The target is beta-hydroxyacyl-ACP dehydratase from Nitrospirota.

Target sequence: MGPERIVTIGADHPSLAGHFPGHPVVPGVVILGEVMNAIGEMAEQNIEFVGMPSAKFMSPLNPGEPLTIRLDQQGNSAMEFTCTTGTRLIASGCMLYRIVADDSTGDL

Starting nanobody, numbered sequentially rather than by an antibody scheme: QLQLVESGGGLVQAGGSMRLSCAASGTIILYKMGWHRQAPGKQRELVAKINFLGTNYDDSVKGRFTISRDNTKNTVYLQMNSLKVEDTAVYYCAARGALGPGEVYWGQGTQVTVSS

Backbone model:
């Protein structure tokens, strides 16, 4: 069983700063950023993301709804993710990463 | 295509402080962001970077410089404290997509000059 993370993105989240009339949902890029944070917290070593071969958004996430991020590690280079709120599937996909030394100053 | 514009450079006395800003033309949430610098006659070097896993600094600036980001303003900052004459350089903002290989986008640069 892979690790789970629960994150709640409130109306005061920096990416949703101020208020958002007509935009009641969390942007997909915010959800993907939280998946990346969850992968980084699970990893015991420094990692670098190198790709996302799949990502699918099944339903919108509203601010305040708890987002459960389930991770399923595939070897040392890939992470499948599934995001739900309660029983509703929000997103799923796969991110690729590699383990790197602490000093990663050369890749940006 | 992400466009980056630096600001905040200028002349400062050694020991002083300065904050650089890098405004992006679009959302930076899925970008690794960083600052490089190029002193006269030297190669461009990484100064600081910020991604989803944290920050990283060149040894020459650790403890003196702080990179931060404000995703709501699509802006990255470099707070520079305890400035030294050797910090004199053109400072460039850089961005690269966090989820795979891709181009590095560069700003035009802002001059920082530290006088003794």
């Amino acid at each position: 069983m892979g690790p789970e993370r629960i994150v709640t993105i409130g109306a005061d989240h920096p990416s949703l700063a101020g208020h958002f009339p007509g935009h009641p949902v969390v942007p997909g890029v915010v959800i993907l950023g939280e998946v990346m944070n969850a992968i980084g917290e699970m990893a015991e070593q420094n990692i670098e993301f190198v790709g996302m071969p799949s990502a699918k958004f099944m339903s919108p996430l509203n601010p305040g709804e708890p987002l459960t991020i389930r991770l399923d590690q595939q070897g040392n280079s890939a992470m499948e993710f599934t995001c739900t709120t309660g029983t509703r599937l929000i997103a799923s996909g796969c991110m690729l990463y590699r383990i790197v030394a602490d000093d990663s100053t050369g890749d940006l | 295509q992400l466009q980056l514009v630096e600001s905040g450079g200028g002349l400062v006395q050694a020991g002083g402080s300065m904050r650089l800003s890098c405004a992006a033309s679009g959302t930076i949430i899925l970008y690794k962001m960083g600052w490089h610098r190029q002193a006269p006659g030297k190669q461009r070097e990484l100064v600081a970077k910020i991604n989803f896993l944290g920050t990283n600094y060149d040894d020459s600036v650790k403890g003196r410089f702080t990179i931060s980001r404000d995703n709501t303003k699509n802006t990255v900052y470099l707070q520079m404290n305890s400035l030294k004459v050797e910090d004199t350089a053109v400072y460039y903002c850089a961005a690269r997509g966090a989820l795979g290989p891709g181009e590095v986008y560069w700003g035009q640069g802002t001059q920082v000059t530290v006088s003794s």

All structures and binding outcomes here were computed, and none was measured in the lab.

The first variant put proline in place of the binder's Leu30, in CDR1, and the prediction was, in a word, worse. Leucine had rested against the target's Val29 and Leu32, whereas with proline the binder could not be placed reliably. Proline is shorter and constrains the backbone, so it may have spoiled this hydrophobic fit.

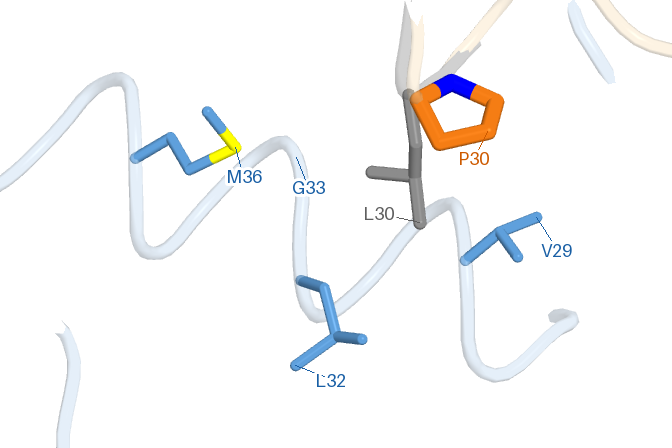
Proline (orange) in place of the binder's Leu30 (gray), with the target's Val29, Leu32, Gly33 and Met36 in blue. Each close-up shows one of several predicted models, with close polar atoms joined by dashes; the discussion ignores those that don't recur across predictions.

When the starting binder took on tryptophan in place of Ala98, in CDR3, its predicted engagement was impaired. Alanine had only grazed the target's Met36 and Phe49, and the variant had no dependable binding position. The large, rigid ring was perhaps hard to accommodate.

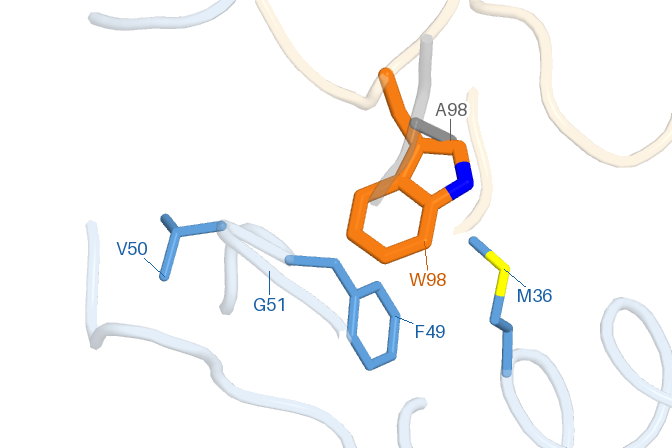
Tryptophan in place of Ala98, with the target's Met36, Phe49, Val50 and Gly51.

With arginine in place of Gly54, in CDR2, the binder was predicted to hold the target more firmly. Glycine had made no consistent contact, but arginine lay against the target's Asn46, Val100 and Asp102 and hydrogen-bonded to the backbone of its Ala101. Elsewhere, the binder's Phe52 shifted from target Gly33 to Gly40, Lys32 lost its salt bridge to target Asp107, and Leu53 left target Ile47. Arginine's long reach apparently outweighed those losses, and this became the best design so far.

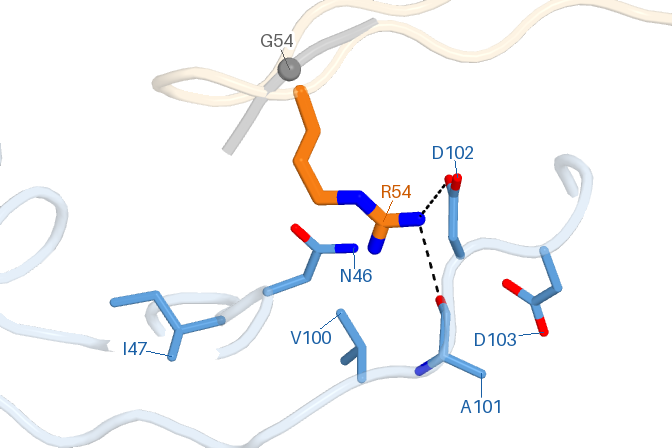
Arginine in place of Gly54, with the target's Asn46, Val100, Ala101 and Asp102.

On that background, the computed verdict on aspartate in place of Leu30 was far worse. Leucine's packing against the target's Val29 and Leu32 gave way to a complex with no reliable arrangement. Burying a charge against nonpolar side chains is costly, which probably contributed.

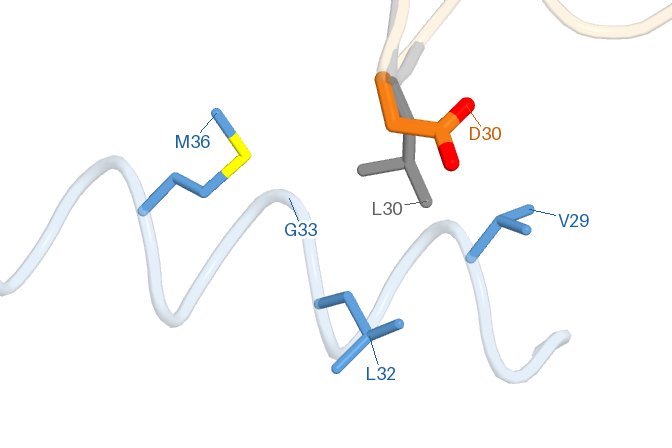
Aspartate in place of Leu30, with the target's Val29, Leu32, Gly33 and Met36.

Giving the binder aspartate in place of Lys32, in CDR1, enhanced its predicted engagement. Lysine had formed a salt bridge with the target's Glu48, and had both packed against and hydrogen-bonded to its Leu108. Aspartate instead set a negative charge near Glu48, and the binder's Lys49 also lost touch with Leu108. These contacts do not explain the gain, but the substitution was carried forward with Arg54.

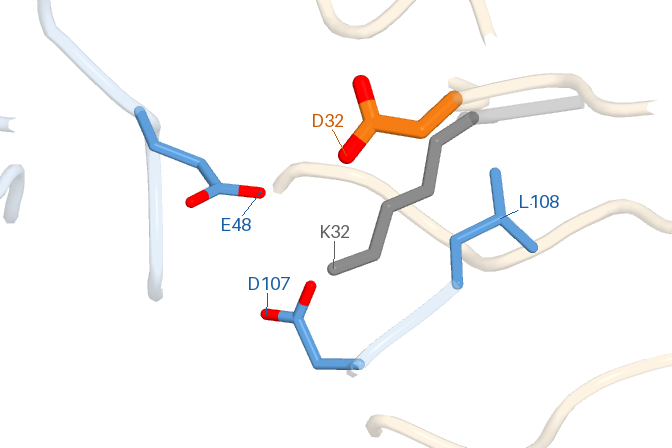
Aspartate in place of Lys32, with the target's Glu48, Asp107 and Leu108.

With lysine in place of Asn51, in CDR2, the modelled grip grew firmer. Asparagine had hydrogen-bonded to the target's Glu48, while lysine lay along it and formed a salt bridge, plausibly a better match for this acidic spot. The binder's Thr27 also met target Val29, and its Lys49 regained target Leu108. Lys51 joined Asp32 and Arg54 in the best design so far.

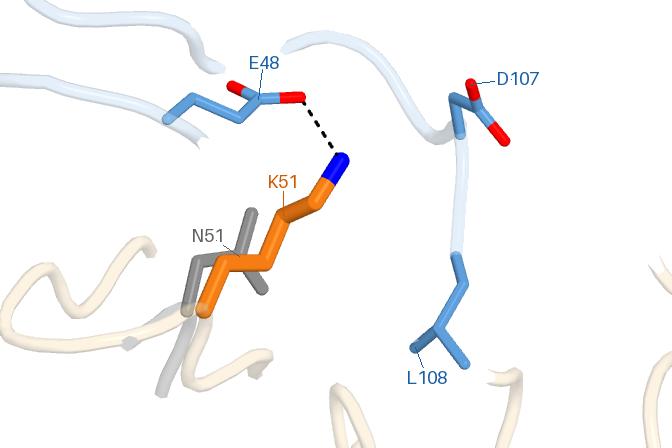
Lysine in place of Asn51, with the target's Glu48, Asp107 and Leu108.

For glycine in place of Leu53, in CDR2, the one-word prediction was worse. Neither residue had a lasting contact with the target here. However, the neighboring Arg54 lost its hold on target Val100 and Ala101, and the binder's Lys49 left target Leu108, although Arg96 gained packing against target Asp107. Glycine may have loosened the loop that positions Arg54.

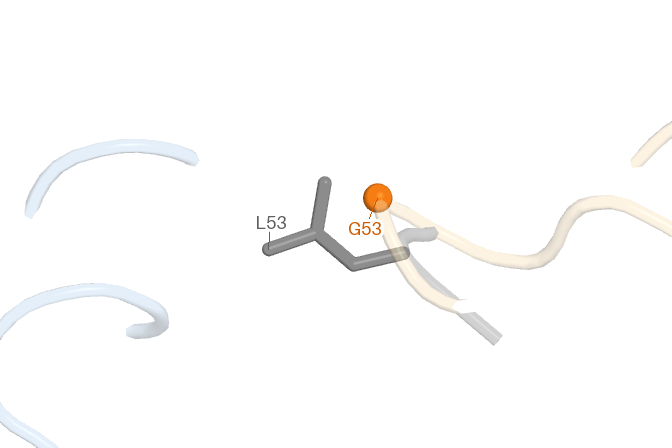
Glycine in place of the binder's Leu53.

Once the binder had asparagine in place of Ala98, its expected engagement weakened. Alanine had brushed the target's Met36, Phe49 and Val50, and asparagine made a backbone-to-backbone hydrogen bond with that valine. Other contacts rearranged: the binder's Ile29 moved from target Val30 to Gly33 and Met36, Phe52 lost target Asn37, and Thr72 lost target Pro14. A polar amide may have sat poorly beside this nonpolar surface.

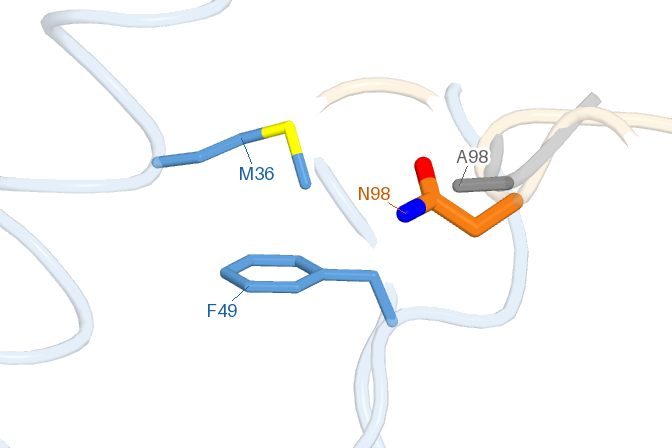
Asparagine in place of Ala98, with the target's Met36 and Phe49.

With aspartate in place of Leu30, now alongside Asp32, Lys51 and Arg54, the binder was predicted to hold far less firmly. It sat differently on the target, and aspartate only skimmed target Val29, where leucine had nestled against both Val29 and Leu32. The gains elsewhere evidently could not make up for a charge at this patch.

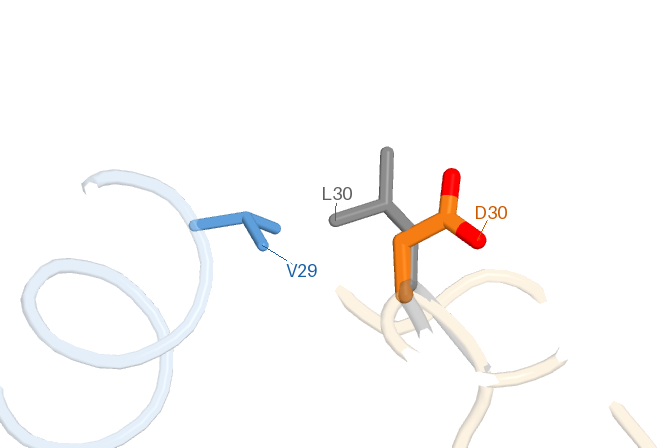
Aspartate in place of Leu30, with the target's Val29.

Isoleucine in place of Asn56, in CDR2, was best summed up as neutral in the predictions. Asparagine had lightly touched the target's Asp102, Asp103 and Ser104, and isoleucine grazed only the serine. The binder's Arg54 lost its hydrogen bond to target Ala101 at no clear cost. Asn56 stayed.

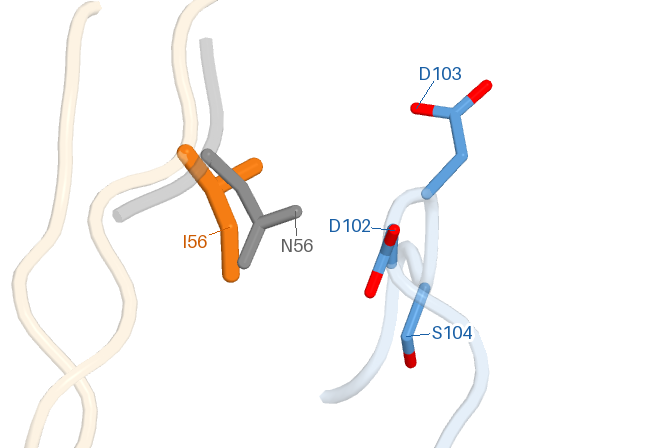
Isoleucine in place of Asn56, with the target's Asp102, Asp103 and Ser104.

When the binder took on alanine in place of Gly100, in CDR3, its modelled engagement was preserved. Glycine's faint contact with the target's Val50 and Gly51 disappeared, while the binder's Pro101 and Leu99 settled against those two residues. It seemed an even trade, and the substitution was not kept.

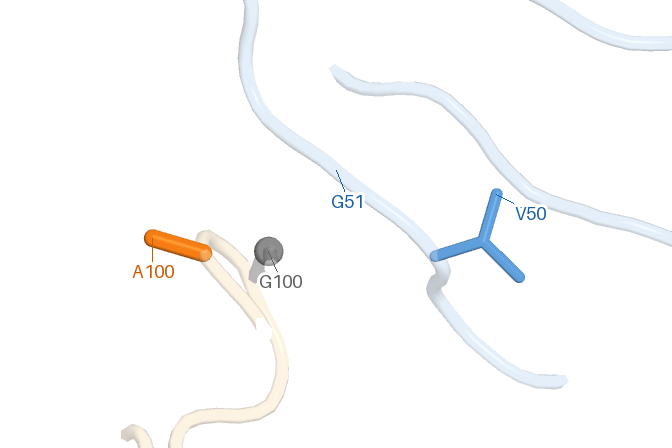
Alanine in place of Gly100, with the target's Val50 and Gly51.

With methionine in place of Ala98, the binder was expected to hold about as firmly. Methionine pressed against the target's Met36, which alanine had only brushed. The binder's Leu99 gained target Gly51, while its Phe52 lost target Asn37. A flexible, nonpolar chain apparently fitted where tryptophan and asparagine had not, but it offered no advantage, so Ala98 remained.

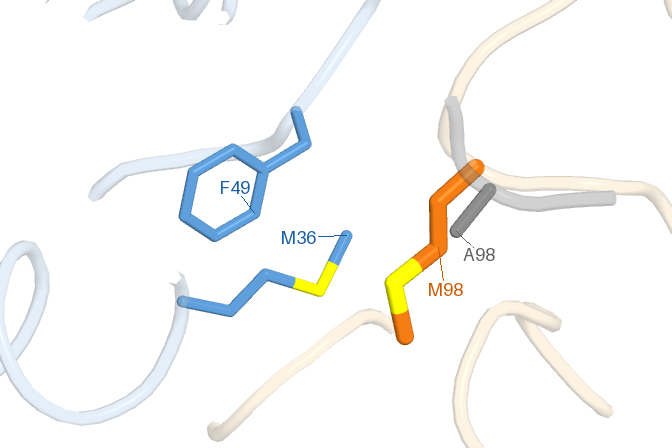
Methionine in place of Ala98, with the target's Met36 and Phe49.

The prediction for serine in place of Leu99, in CDR3, came down to two words: far worse. Leucine had sat among the target's Met36, Phe49, Met52 and Met95, with a backbone-to-backbone hydrogen bond to Met52. With serine, no convincing complex emerged. A small polar side chain presumably could not fill that hydrophobic cluster.

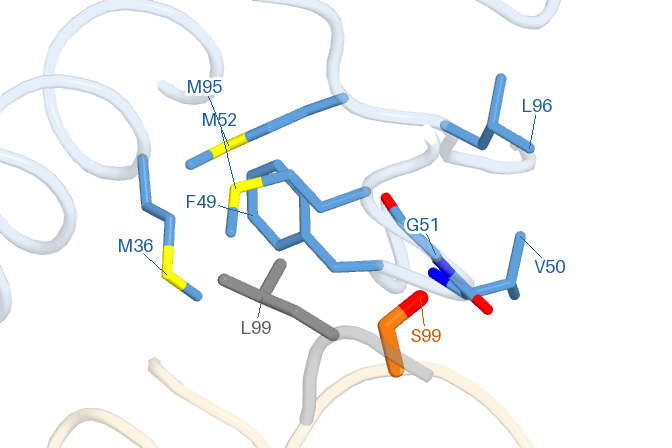
Serine in place of Leu99, with target residues including Met36, Phe49, Met52 and Met95.

Giving the binder isoleucine in place of Leu30 severely impaired its predicted engagement. Isoleucine kept the target's Val29 but reached Met36 instead of Leu32. Despite some new contacts, the binder's Thr27 and Ile29 lost target Val29 and Val30, and its Lys51 lost the salt bridge to target Glu48. Isoleucine is as greasy as leucine but branches closer to the backbone, which suggests that shape mattered here too.

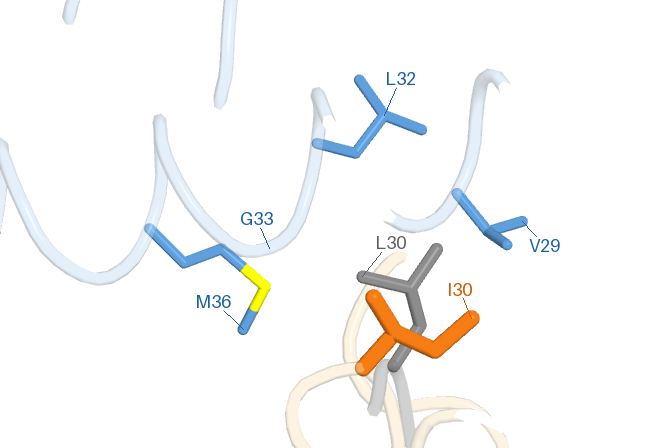
Isoleucine in place of Leu30, with the target's Val29, Leu32, Gly33 and Met36.

With arginine in place of Gly100, the computed hold was about the same. Glycine had skimmed the target's Val50 and Gly51, and arginine found no steady partner, which may be why it mattered so little. The binder's Leu99 met target Gly51 and its Lys51 hydrogen-bonded to the backbone of target Asp107, but the best design so far was unchanged.

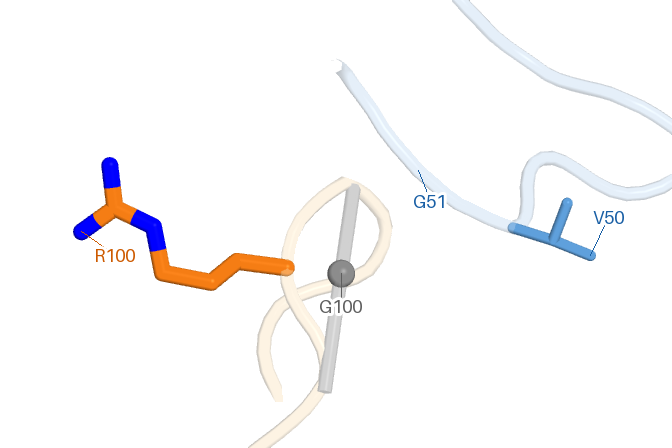
Arginine in place of Gly100, with the target's Val50 and Gly51.

Tyrosine in place of Asn56 was predicted to be, in a word, neutral. Where asparagine had only brushed the target's loop from Asp102 to Ser104, tyrosine leaned on Asp103 and hydrogen-bonded to target Glu48. The added contacts brought no clear benefit, and tyrosine was not carried forward.

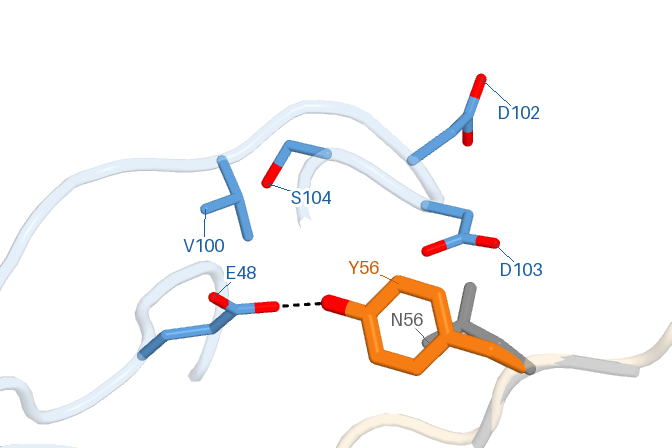
Tyrosine in place of Asn56, with the target's Glu48, Val100, Asp102, Asp103 and Ser104.

The best design overall combined aspartate in place of Lys32, lysine in place of Asn51 and arginine in place of Gly54. It was predicted to bind far better than the start, with moderate confidence in the modelled interface.

Final sequence: QLQLVESGGGLVQAGGSMRLSCAASGTIILYDMGWHRQAPGKQRELVAKIKFLRTNYDDSVKGRFTISRDNTKNTVYLQMNSLKVEDTAVYYCAARGALGPGEVYWGQGTQVTVSS

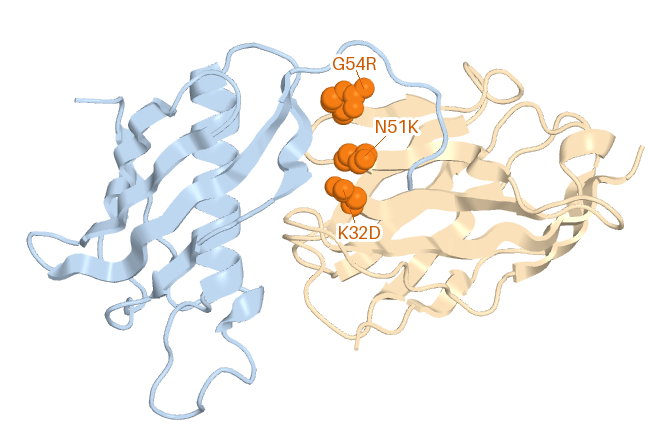
The final complex, with the target in pale blue, the binder in pale orange and the substituted side chains as orange spheres.

Against this target, the predictions favored two hydrophobic anchors on the binder: Leu30 against the target's helical Val29 and Leu32, and Leu99 among its Met36, Phe49, Met52 and Met95. The binder's Phe52 also packed broadly, though it was never varied. Around these, long, positively charged side chains did well in CDR2, with Lys51 pairing with target Glu48 and Arg54 reaching the target's loop at Val100 and Ala101. Aspartate was preferred to lysine at binder position 32, for reasons the contacts left unclear.

The predictions argued against proline, aspartate or even isoleucine at binder position 30, serine at 99, glycine at 53, and tryptophan or asparagine at 98, where alanine or methionine served about equally well. Binder positions 56 and 100 tolerated the substitutions tried but gained nothing from them.